Interviewer: What chemical problem does this site on the acyltransferase from Lachnospiraceae pose?

Designer: It mixes greasy side chains, exposed backbone and charges of both signs. An antibody Fv must cover the first while finding partners for the others. Structures and outcomes here are all computed, with no affinity measured.

Interviewer: The target sequence is: MTTGPCYIKIIENAKCRIGDKVFMNHNCSITCAKEITIGGNCNLANNIVIVDHDHNIGDTGVVAGLNSKLIYIGNNVWIGANVTILKGVIIGDDAIVAAGAVVRQDIPNCEIWGGVPARKICKLGERYVN

The starting Fv is: VH: EVQLVESGGGLVKPGGSLKLSCTASGFTFSSHFMSWVRQTPEKRLEWVAFIYKDGSKTYYPDTVKGRFTISRDNAENTLYLQMSSLKSEDTAIYYCARHNTRGIAYWGLGTTLTVSS VL: DIQMTQSPSSLSASLGGRVTITCKASQDIEELIAWYQHKPGKGPRLLIHYASNLEPGIPSRFSGSGSGRDYSFSISNLEPEDVATYYCLQIIYGQSFGAGTKLELK

HC and LC mark the binder's heavy and light chains, each numbered sequentially. What about HC Y52->K/LC N53->K?

Designer: HC Y52 lies against target C110 and hydrogen-bonds to the L124 backbone, while LC N53 grazes target W78. The mutant is a large predicted loss. No reliable pose emerges, so blame is uncertain, though lysine may poorly replace a ring that both packs and bonds.

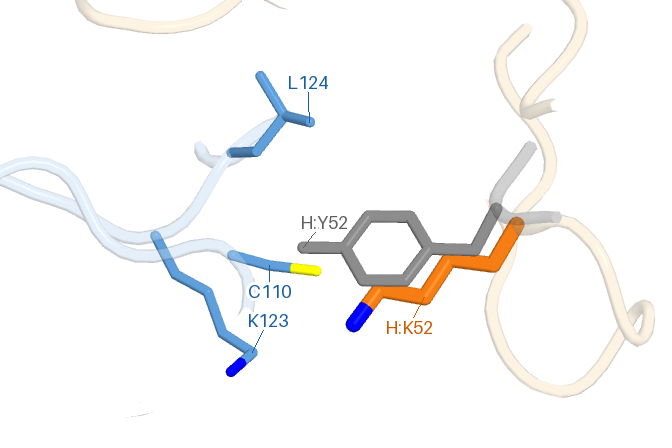
HC Y52->K overlaid on the earlier pose near target C110, K123 and L124, with the old side chain gray, the new orange and the target blue. The close-ups each come from a single predicted structure, whose polar contacts are dashed; some don't hold up in repeat predictions, and the text doesn't count them.

Interviewer: How about HC R102->P/LC Y50->A?

Designer: Both residues, in CDR-H3 and CDR-L2, rest on target W78. The pair is expected to enhance affinity and becomes the working design. Both replacements keep W78, the proline adds target I96, and HC T101 trades target D94 for W78. Compact, nonpolar proline plausibly suits this greasy patch, but this mutant cannot apportion credit.

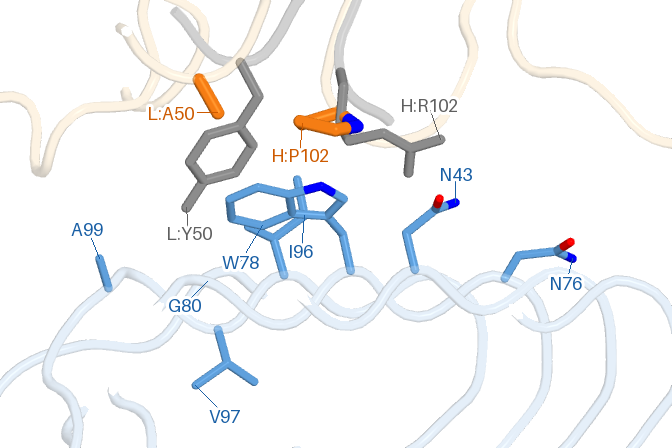
HC R102->P/LC Y50->A around target W78 and I96.

Interviewer: And HC K57->E?

Designer: That CDR-H2 lysine sits against target K123. Reversing its charge is computed to be favorable, and the working design adopts it. Glutamate forms a salt bridge with K123, probably turning repulsion into attraction, and HC Y52 gains packing on target K123 and L124.

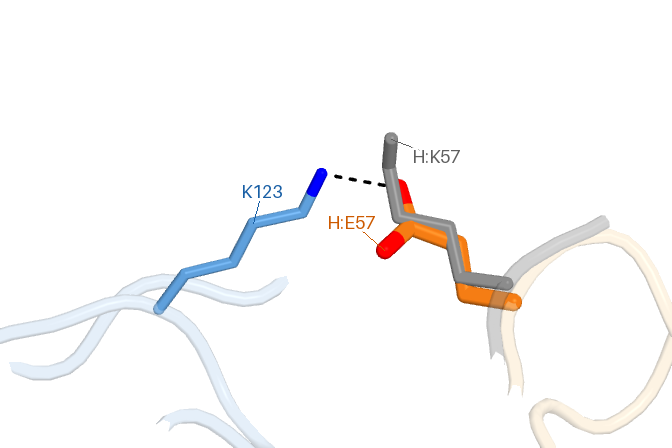
HC K57->E beside target K123.

Interviewer: What does HC Y52->I/LC G94->N do?

Designer: HC Y52 now covers target C110, K123 and L124. LC G94, in CDR-L3, bonds backbone to backbone with target E126. The mutant is expected to reduce affinity sharply, and its placement is uncertain. Isoleucine cannot supply the tyrosine's hydrogen bond, and asparagine may crowd the glycine's position; either could be responsible.

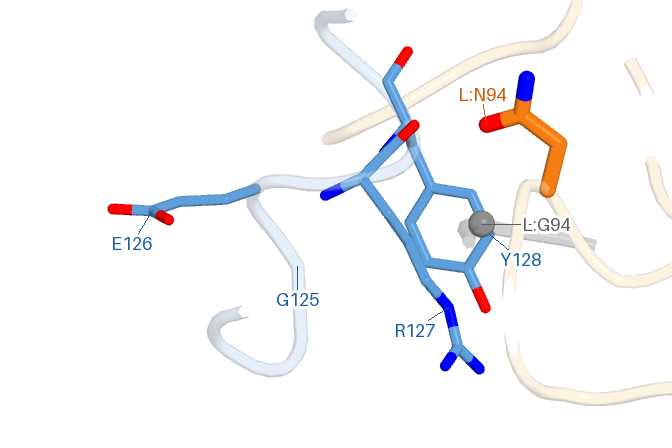
LC G94->N near target G125, E126 and R127.

Interviewer: Take HC F33->L/LC Y93->Q.

Designer: HC F33, in CDR-H1, contacts target D94 and L124, while LC Y93 spans target I121, C122, R127 and Y128. Predicted affinity is essentially unchanged, so the working design stays. Leucine keeps only D94. Glutamine touches target R127 and V129 and bonds to the R127 backbone, while HC K53 gains a salt bridge with target D93. New polar contacts may offset lost packing.

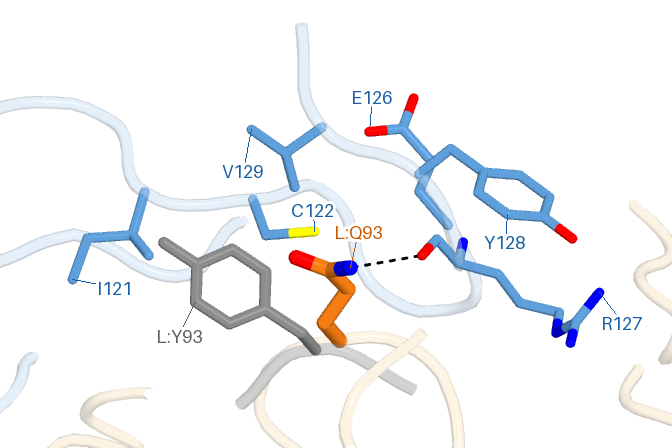
LC Y93->Q among target I121, R127, Y128 and V129.

Interviewer: What about LC L32->F/LC H49->K?

Designer: LC L32, in CDR-L1, nestles against target W78 and I96, and framework residue LC H49 brushes W78. The pair is computed to be strongly unfavorable. Without a trustworthy pose, I can only suggest that the ring is too bulky or the charge unwelcome beside that patch.

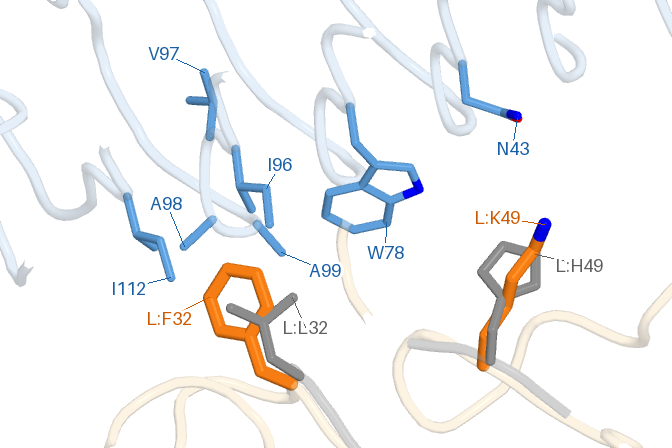
LC L32->F/LC H49->K overlaid on the earlier pose near target W78 and I96.

Interviewer: And HC Y52->F/LC N53->S?

Designer: HC Y52 has its packing and its bond to the target L124 backbone; LC N53 only skims target N25. The result is a large predicted loss. Phenylalanine keeps C110 and K123 but loses L124, and serine makes no stable contact. The missing hydroxyl is the likelier cause, though the mutations are not separated.

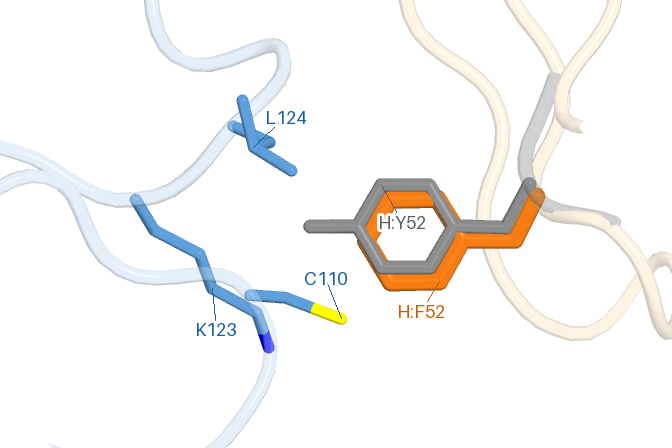
HC Y52->F beside target C110, K123 and L124.

Interviewer: What happens with LC Y93->F alone?

Designer: The tyrosine lies across target I121, C122, R127 and Y128. Removing its hydroxyl is expected to reduce affinity greatly. The pose shifts, phenylalanine merely grazes target R127 and N130, and HC Y52 loses its packing on target K123 and L124. Since glutamine was tolerated, a polar tip may matter more than a ring.

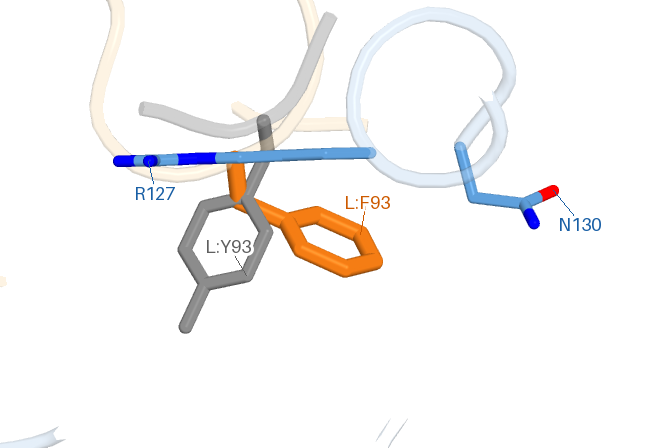
LC Y93->F near target R127 and N130, with the old binder overlaid on the new pose.

Interviewer: And LC G94->S?

Designer: Glycine makes that backbone bond with target E126. Serine is computed to be highly unfavorable. It bonds instead to the target R127 and N130 backbones, in a shifted pose where HC Y52 loses its bond to target L124. The original arrangement seems to leave no room for a side chain here.

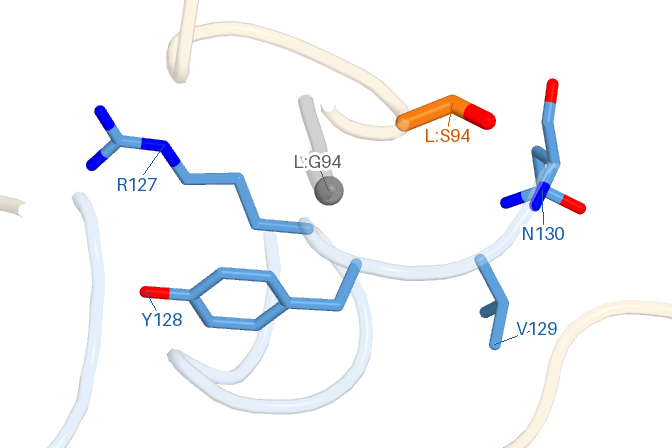
LC G94->S along target R127 through N130, with the old binder overlaid on the new pose.

Interviewer: How does HC Y59->F/HC P102->V fare?

Designer: HC Y59, in CDR-H2, covers target G125 and E126, and HC P102 meets target W78 and I96. A large predicted loss follows. The binder shifts: phenylalanine adds target K123 and V129, but valine has no lasting contact. Proline may hold CDR-H3 in shape, although the lost hydroxyl could also matter.

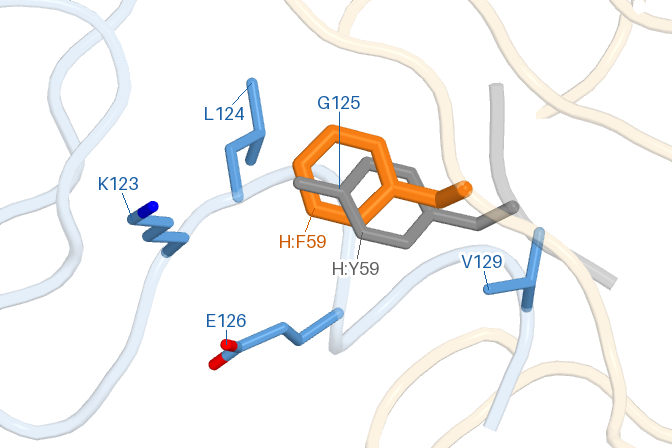
HC Y59->F near target K123, G125, E126 and V129.

Interviewer: What about HC Y59->F/LC Y93->V?

Designer: These tyrosines flank the target's tail, HC Y59 at G125 and E126, LC Y93 at I121, C122, R127 and Y128. Replacing both is expected to reduce affinity severely. No dependable pose results. Valine lacks a polar tip at LC 93, which may suffice as an explanation, so the cost at HC 59 remains unclear.

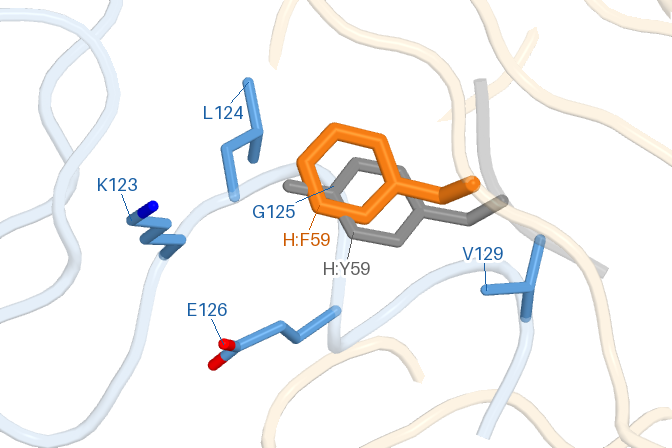
HC Y59->F beside target G125 and E126.

Interviewer: And HC Y52->R/LC Y93->R?

Designer: HC Y52 holds target C110, K123 and L124, and LC Y93 reaches from target I121 to Y128. This is computed to be very unfavorable. HC R52 retains C110 but brings positive charge near K123. LC R93 contacts only I121, bonding to its backbone, and HC D62 loses a salt bridge with target R127. Arginines probably clash with this already positive stretch.

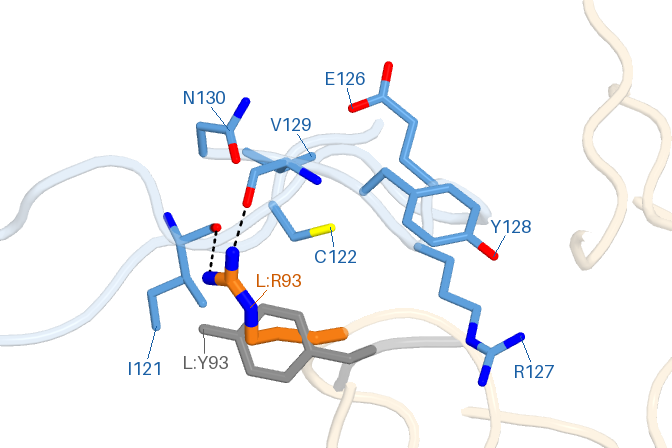
LC Y93->R near target I121 and R127.

Interviewer: What does LC A50->Y do?

Designer: The alanine touches target W78. Restoring tyrosine leaves predicted affinity about level, so alanine stays. Tyrosine keeps W78, adds target G80 and bonds to the A99 backbone, while HC T101 loses W78. This suggests the earlier paired gain owes more to HC P102.

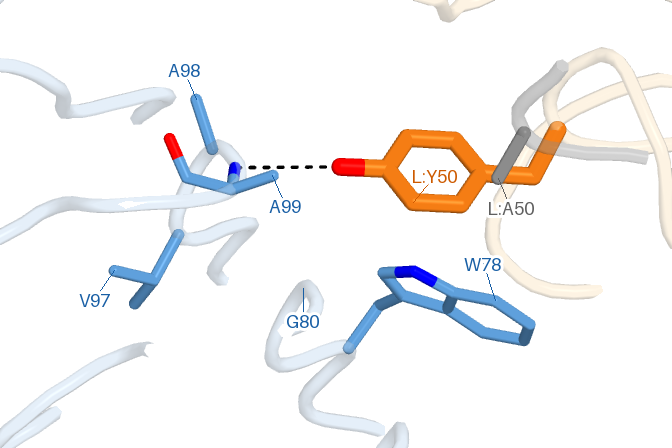
LC A50->Y near target W78, G80 and A99.

Interviewer: How about HC T101->L/LC Q27->M?

Designer: HC T101, in CDR-H3, touches target W78 and I96. LC Q27, in CDR-L1, packs and hydrogen-bonds with target Y128. The pair is a predicted gain and joins the working design. Leucine contacts target D94, I96 and L124, while methionine keeps the Y128 packing without the bond. Better nonpolar coverage is plausible, but neither mutation is isolated.

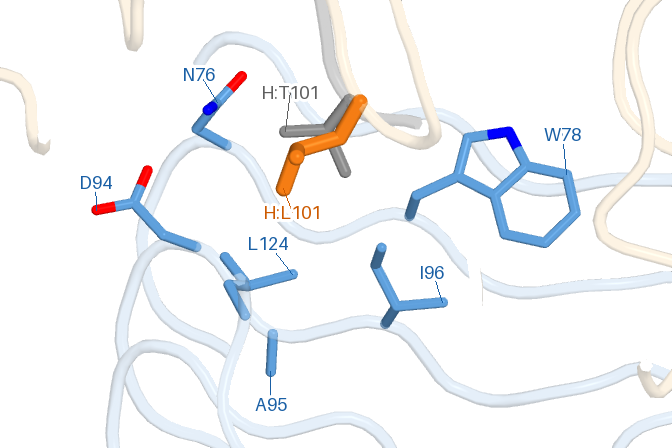
HC T101->L among target D94, I96 and L124.

Interviewer: And HC P102->R/LC E30->M?

Designer: HC P102 rests on target W78, and LC E30, in CDR-L1, on target A98 and I121. The mutant is expected to reduce affinity substantially. Both replacements keep those partners, so contacts don't explain it. Losing proline's rigidity or adding net positive charge might.

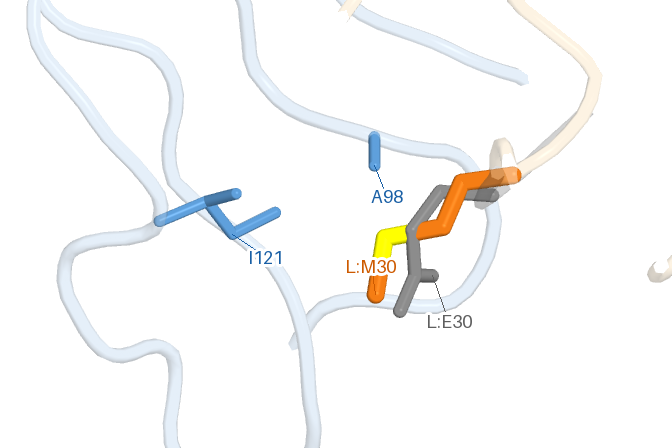
LC E30->M beside target A98 and I121.

Interviewer: Which design comes out best?

Designer: The one carrying HC K57->E/HC T101->L/HC R102->P/LC Q27->M/LC Y50->A, a large predicted gain over the start with a confidently modelled interface.

Its sequence is: VH: EVQLVESGGGLVKPGGSLKLSCTASGFTFSSHFMSWVRQTPEKRLEWVAFIYKDGSETYYPDTVKGRFTISRDNAENTLYLQMSSLKSEDTAIYYCARHNLPGIAYWGLGTTLTVSS VL: DIQMTQSPSSLSASLGGRVTITCKASMDIEELIAWYQHKPGKGPRLLIHAASNLEPGIPSRFSGSGSGRDYSFSISNLEPEDVATYYCLQIIYGQSFGAGTKLELK

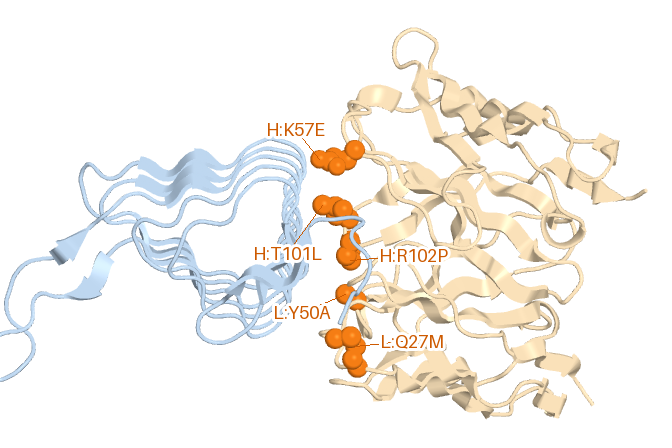
The final complex, target pale blue and binder pale orange, with side chains that differ from the start as orange spheres.

Interviewer: What does this target want from a binder?

Designer: The predictions favor nonpolar cover over target W78, I96 and L124, supplied by HC L101, HC P102 and LC L32, and an acid at HC 57 facing target K123. Along the target's tail, they favor tyrosine at HC 52, glycine at LC 94, and tyrosine or perhaps another neutral polar residue at LC 93. LC 50 accepts alanine or tyrosine. They disfavor positive charge near target K123, a side chain at LC 94, and stripping the tyrosine hydroxyls, most clearly at LC 93.